Side-chain replacements in a minibinder against ErpA

The target was the iron-sulfur cluster insertion protein ErpA from Psychromonas ingrahamii.

Target sequence: MTSEVQVEVAMPIYFSDSAANKVKGLIAEEENPNMKLRVYVTGGGCSGFSYGFTFAETANEDDTKIENAGVTLLVDPMSLQYLVGGTVDYTNGLEGSRFFVNNPNATATCGCGSSFSM

Starting binder sequence: ENYYHYNLIGYLIYITDENGKEYRAIENEEPHRDKNGRPFAEFIHDGKTFEFYAKDLQILAREINENGIKELKPLKITSLSGITYMVRLKRL

Here is the predicted structure of the unmutated complex.
């Protein structure tokens, strides 16, 4: 162990305080402590790919798990390839409340933040 | 008509199957379109796919907004696959 230098891997995806705290509030409202936020990527949307969000109570064995404020974000391996280095975030603006992804690898992002291209 | 702007941004969507299991999803994206150009929302949860026409979900969202309430009682909505679910919305 001490004879080998491991390059630390940066977090594959970030789960912002804003998003984690919103999910924490939803967990309390639903009285469901097993609730986890899942982000996924699917084809479609105005820019060719779309982000989706759902809640899961269990993780799959191959999910990536990111924890913040006691809340778990899940990402499947296929979706992770599109999301590496991105941030799952939440906004509660005058134009509506939503989860979104800030993805530095995207070459274009739809105005709503729900779709992207590479 | 812009059904992808059907005011589902900011809603938590609950889908209950025939066994009483409830799935929770958030719609934050432009809806998909079928072969005839009709918009629908797609939710993926635990390998299951739920697809509902946007107009059916918009009816629920409109009633919430028009009545000034946070959520509605569940309503039966038939998915694109022909399976009927109990669906309710709650403002996020």
């Amino acid at each position: 162990m001490t004879s080998e230098v491991q390059v630390e891997v940066a977090m594959p995806i970030y789960f912002s305080d804003s998003a984690a705290n919103k999910v924490k509030g939803l967990i309390a409202e639903e009285e469901n402590p097993n609730m986890k936020l899942r982000v996924y990527v699917t084809g479609g949307g105005c820019s060719g790919f779309s982000y989706g969000f759902t809640f899961a109570e269990t993780a799959n064995e191959d999910d990536t798990k990111i924890e913040n404020a006691g809340v778990t974000l899940l990402v499947d391996p296929m979706s992770l390839q599109y999301l590496v280095g991105g941030t799952v975030d939440y906004t509660n603006g005058l134009e509506g409340s939503r989860f979104f992804v800030n993805n530095p690898n995207a070459t274009a992002t739809c105005g709503c933040g729900s779709s992207f291209s590479m | 008509e812009n059904y992808y702007h059907y005011n589902l941004i900011g809603y938590l969507i609950y889908i209950t199957d025939e066994n009483g299991k409830e799935y929770r999803a958030i719609e934050n994206e432009e809806p998909h379109r079928d072969k005839n150009g009709r918009p629908f929302a797609e939710f993926i949860h635990d390998g299951k796919t739920f697809e509902f026409y946007a107009k059916d979900l918009q009816i629920l969202a409109r009633e919430i907004n028009e009545n000034g309430i946070k959520e509605l009682k569940p309503l039966k909505i038939t998915s694109l696959s022909g399976i009927t679910y109990m669906v309710r919305l709650k403002r996020l």

All structures and binding effects described here came from computation, not from experiment.

The first mutant combined A25V, I26Y and E29Y. In the starting design, the initial baseline, binder A25 rested on target T54 and binder E29 hydrogen-bonded to target S50. Binder I26 paired its backbone with target F53 and lay against F53, F55 and F99. The mutant ranked lower and could not be placed reliably on the target. Tyrosine may have crowded the phenylalanines, though no replacement was isolated.

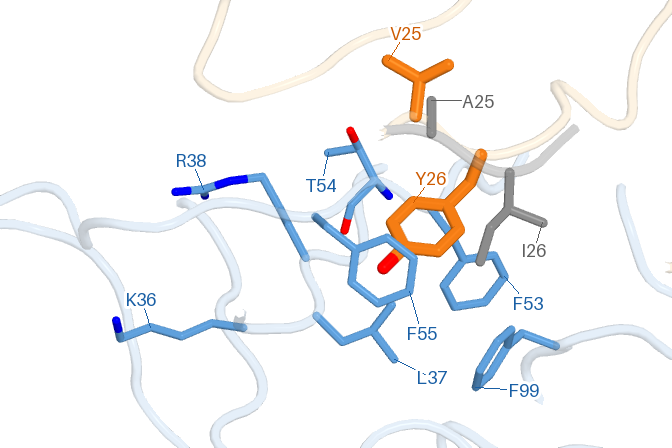
I26Y and A25V overlaid on the baseline pose near target F53, T54 and F55, with old side chains gray, new ones orange and target residues blue. In every panel, a dashed line is a polar contact in that particular model; the text counts only contacts that most of the models share.

Next came L12Q, H45S and D46Y. Binder L12 had leaned on target F55, H45 had touched target T54 and F55 and hydrogen-bonded to the latter's backbone, and D46 had grazed target A56. Predicted affinity decreased, and no dependable complex emerged. Losing nonpolar cover over target F55 was one possible cause.

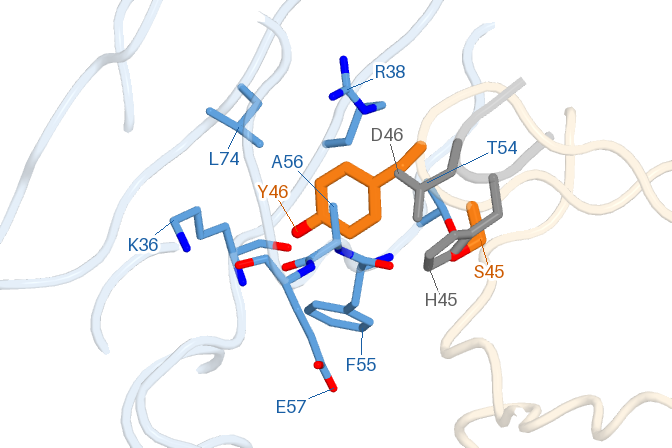
H45S and D46Y overlaid near target T54, F55 and A56.

I26W alone changed the binder strand residue that met target F53, F55 and F99. This mutant was expected to be a weaker binder. Its placement was uncertain, but the result suggested that a site fitting isoleucine had little room for a large ring.

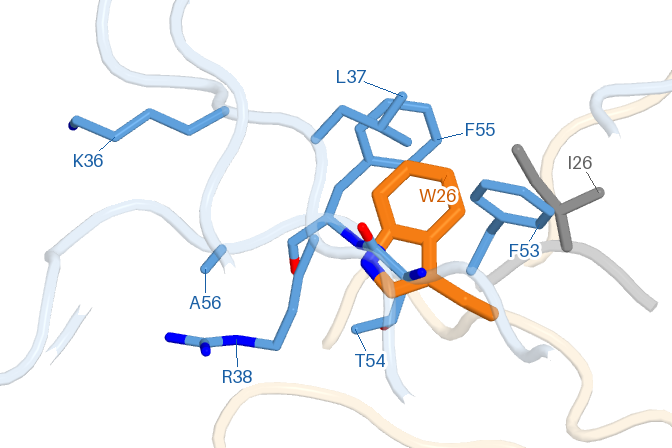
I26W overlaid near target F53 and F55.

G10L, N28E and H45L were tried together. Binder G10 had shared a backbone hydrogen bond with target S97, N28 had touched target F53 and hydrogen-bonded with F99 and S114, and H45 had met target T54 and F55. The combination ranked lower. With no trustworthy structure, the loss could not be traced to one replacement.

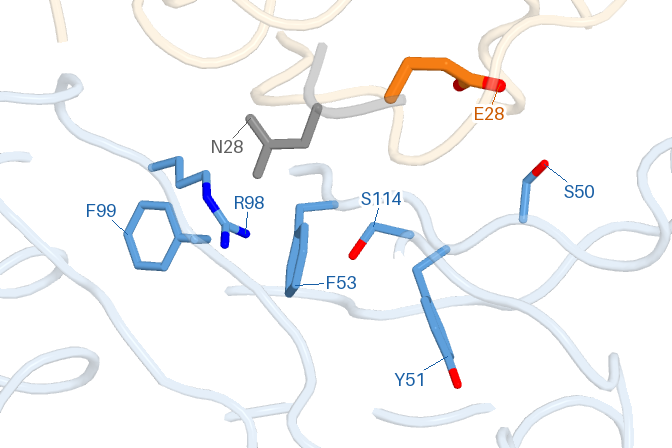
N28E near target F53, F99 and S114.

Another mutant carried A25L, E30D and E42N. Binder A25 had sat against target T54, while binder E30 only brushed target G45 and C46, and E42 skimmed target Y40 and T42. Predicted affinity decreased, leaving the binding mode unresolved. Leucine may have been too large beside the binder's paired strand, although its effect was not separated.

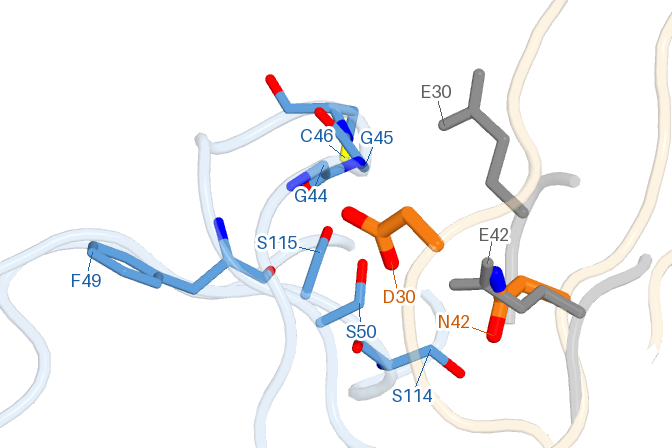
E30D and E42N overlaid near target G45, C46 and S50.

E30K reversed the charge of the binder loop residue lightly touching target G45 and C46. It ranked lower and gave no convincing complex. Such faint contacts did not explain the loss.

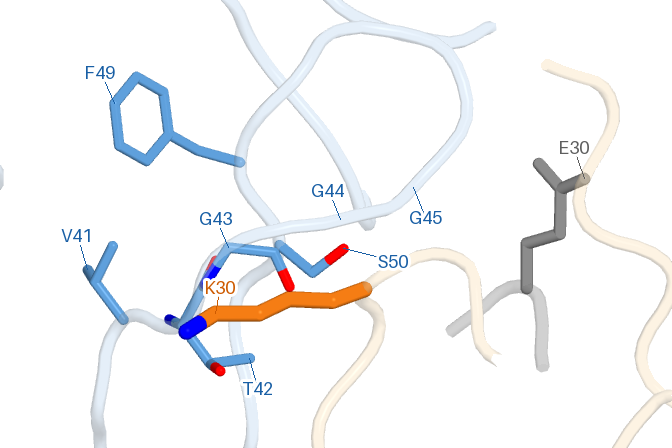
Binder E30K overlaid near target G44, G45 and F49.

With L12K, lysine replaced the binder leucine resting on target F55. The expected result was a weaker binder, with no well-defined new contacts. Placing a charge against an aromatic surface probably cost both hydration and nonpolar packing.

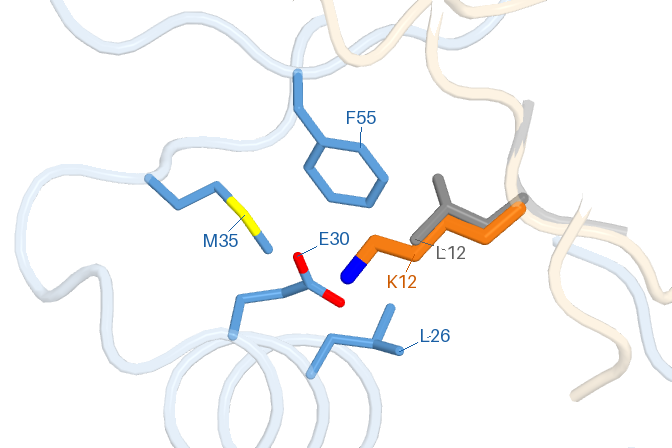
L12K overlaid near target L26, E30 and F55.

I9E altered a binder loop residue that lay against target R98. Predicted affinity decreased, and the position on the target became uncertain. Although glutamate can pair with arginine, nonpolar contact along the arginine's long side chain may have been worth more.

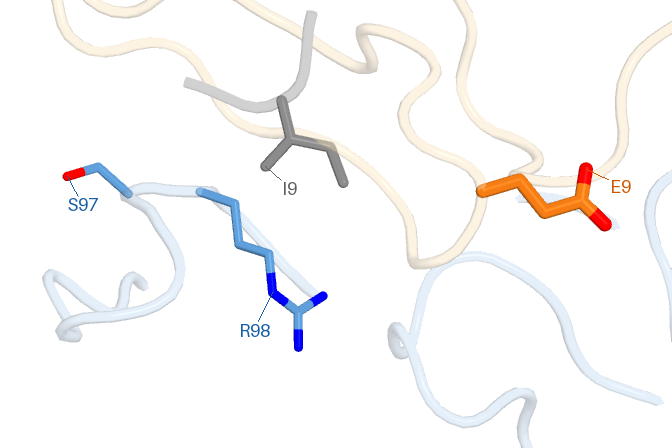
I9E overlaid near target S97 and R98.

G10P, Y14H and L92F came as a set. Binder G10 had bonded to the target S97 backbone, Y14 had touched and hydrogen-bonded to target E30, and L92 had nestled against target K22, L26 and F99, with a backbone hydrogen bond to K22. The ranking was essentially unchanged, so the baseline stayed.

In a shifted pose, binder P10 lay on target S97 and R98, H14 kept the bond to target E30, and F92 added target Y90 but lost its hydrogen bond. Binder R24 gave up target T54 and F55 while packing against target E30, and binder D46 engaged target A56 and E57. Gains and losses apparently cancelled.

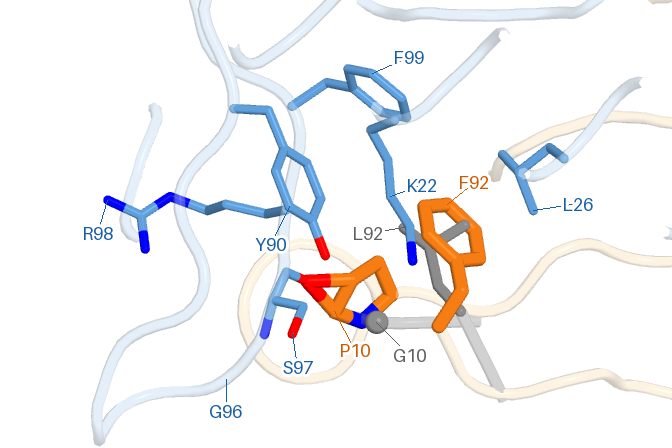
L92F and G10P near target K22, L26, Y90, S97 and F99.

R24A, A25V and D46L followed. Binder R24 had formed salt bridges with target E30 and E57, made backbone hydrogen bonds with target T54 and F55, and rested on F55. Binder A25 had touched target T54, and D46 had grazed target A56. Predicted affinity held about level, and the replacements were not kept. Binder A24 retained the backbone bonds and packing, V25 only brushed target F53 and T54, and L46 settled against target R38 and A56, perhaps offsetting the lost salt bridges.

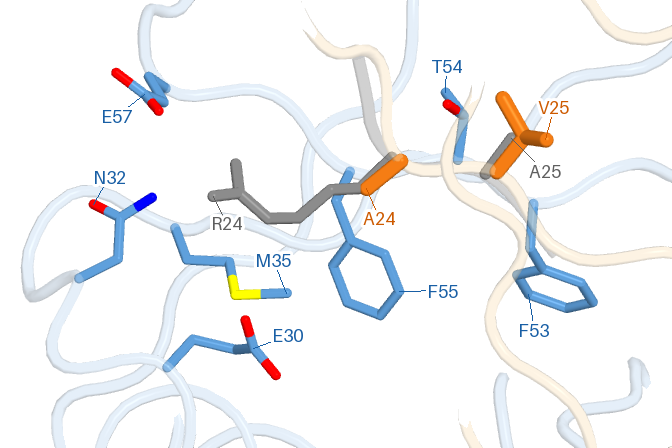
R24A and A25V near target E30, T54, F55 and E57.

L92E put an acid at the binder's C-terminus, where leucine had contacted target K22, L26 and F99. The mutant ranked lower and lacked a reliable placement. Since phenylalanine had been tolerated in combination, this patch seemed to prefer a hydrophobic partner.

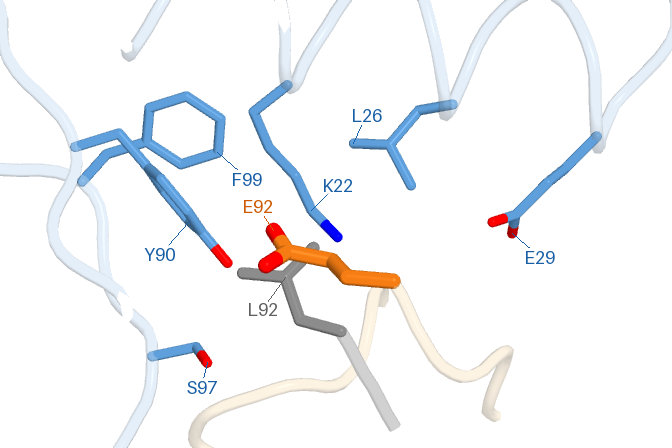
L92E overlaid near target K22, L26 and F99.

Y14K replaced the binder strand tyrosine that hydrogen-bonded to E30 on a target helix. Predicted affinity increased greatly, and this mutant became the baseline. K14 formed a salt bridge with target E30, a charge pairing that probably suited the carboxylate better than a neutral hydrogen bond. Elsewhere, binder I9, R24 and K90 gained packing with target G96, M35 and E29, respectively. Binder R24 lost its bonds to target T54 and E57, and H45 its packing on target F55.

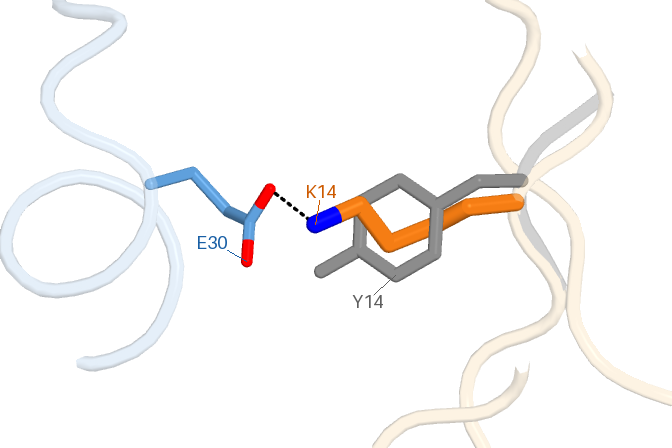
Y14K beside target E30.

On this baseline, R24E reversed the binder charge that paired with target E30. The arginine had also lain against target M35 and F55 and bonded to the F55 backbone. The mutant ranked far lower, with no credible complex. Repulsion from target E30 was a likely contributor.

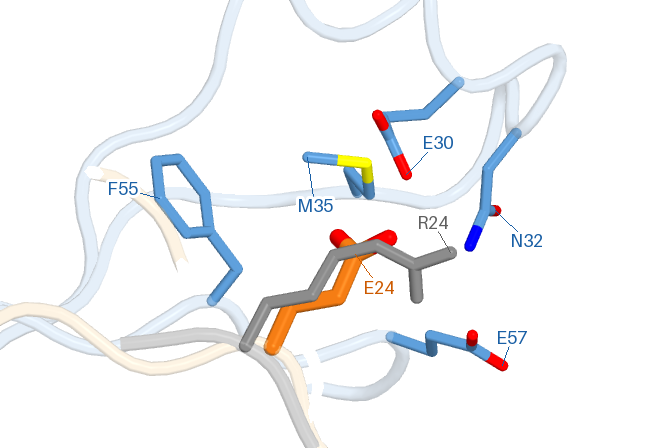
R24E overlaid near target E30, M35 and E57.

I9L, R24N and H45N were then combined. Binder I9 had touched target G96 and R98, R24 had engaged target E30, M35 and F55, and H45 had met target T54 and the F55 backbone. A much weaker binder was expected, and its contacts could not be established. Asparagine lacks arginine's charge and reach, but any of the three replacements could have contributed.

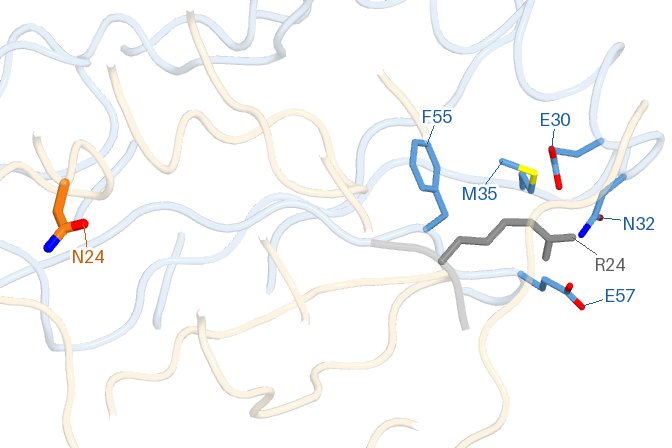
R24N overlaid near target E30, M35 and F55.

A further mutant joined L12K, I26Y and E30V. In the baseline, binder L12 contacted target E30 and F55, I26 met target F53, F55 and F99, and binder E30 lay against target C46 and C110. Predicted affinity decreased sharply, without a dependable structure. This agreed with the earlier losses from L12K and from a large ring at binder position 26.

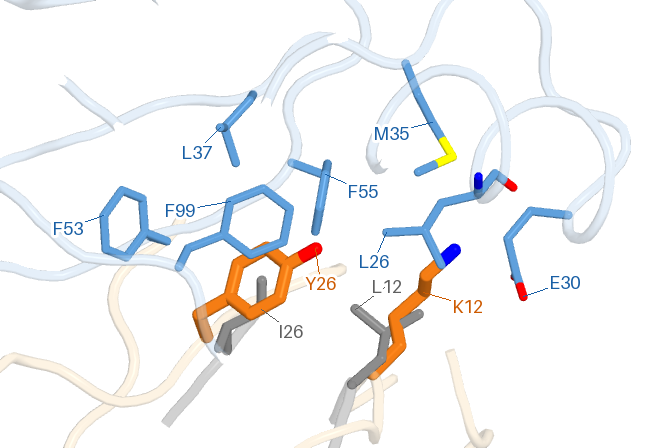
I26Y and L12K overlaid near target F53, F55 and F99.

R24K kept the positive charge of the binder residue contacting target E30, M35 and F55. It ranked far lower, and its placement was unresolved. Charge alone seemed insufficient, perhaps because arginine's broad tip could both pack and pair. R24A had been tolerated alongside Y14, V25 and L46, so the need for arginine probably depended on its surroundings.

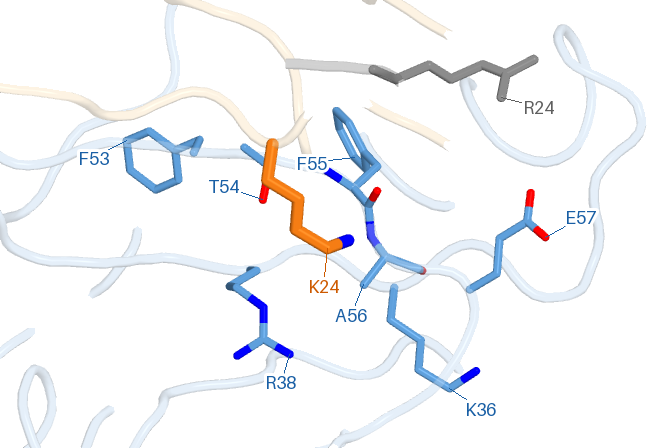
R24K overlaid near target T54, F55 and E57.

L72S changed a binder loop residue that had no lasting contact with the target. The mutant ranked higher and became the baseline, carrying K14 with it. Serine made no persistent target contact either, so the interface did not explain the gain.

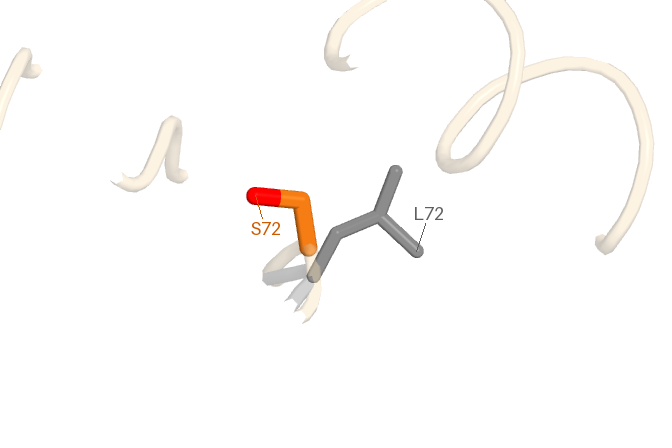
L72S, with no target residue close enough to draw.

E27I, E30D and H45I were added to that baseline. There, binder E27 and E30 had no stable target contacts, while H45 rested on target T54 and bonded to the F55 backbone. Predicted affinity increased, and all three were kept. Binder I27 still lacked a steady partner, D30 touched target C112, and I45 kept target T54 but lost the hydrogen bond. Better local packing was plausible, though no single replacement could be credited.

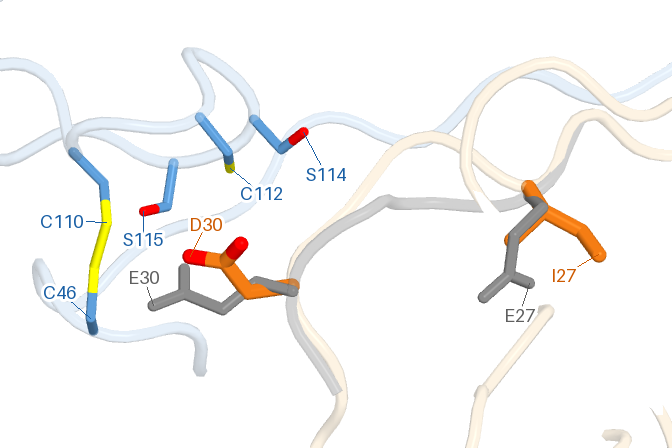
E30D and E27I near target C46, C110 and C112.

The best design overall carried Y14K, E27I, E30D, H45I and L72S. It ranked far higher than the start, and its interface was predicted with confidence.

Final binder sequence: ENYYHYNLIGYLIKITDENGKEYRAIINEDPHRDKNGRPFAEFIIDGKTFEFYAKDLQILAREINENGIKESKPLKITSLSGITYMVRLKRL

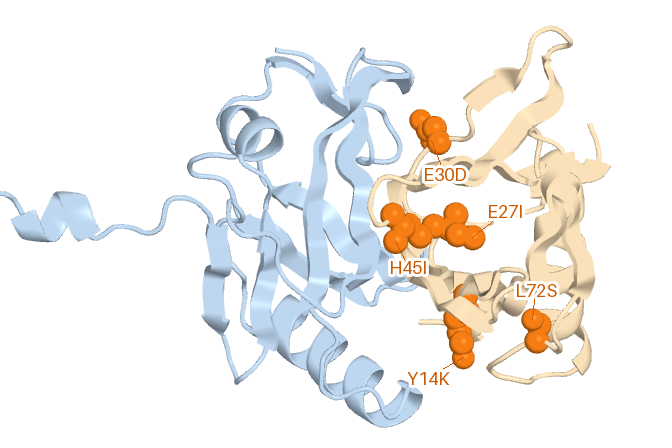
The whole final complex, with the target pale blue, the binder pale orange and side chains differing from the start as orange spheres.

Taken together, the predictions favored a binder strand pairing its backbone with target F53 and F55, supported by nonpolar side chains. Binder I26 fitted among the target phenylalanines, L12 covered target F55, I9 lay on target R98, and a hydrophobic residue at binder position 92 met target L26 and F99. They also favored positive charge facing target E29 and E30, supplied by binder K14, R24, K70 and K90, with lysine at 14 giving the clearest gain. Binder N28, D30, I44 and I45 extended the interface, although their separate contributions were untested. The predictions argued against charge at binder positions 9, 12 and 92, large rings at 26, lysine at 30, and giving up R24 once K14 was present.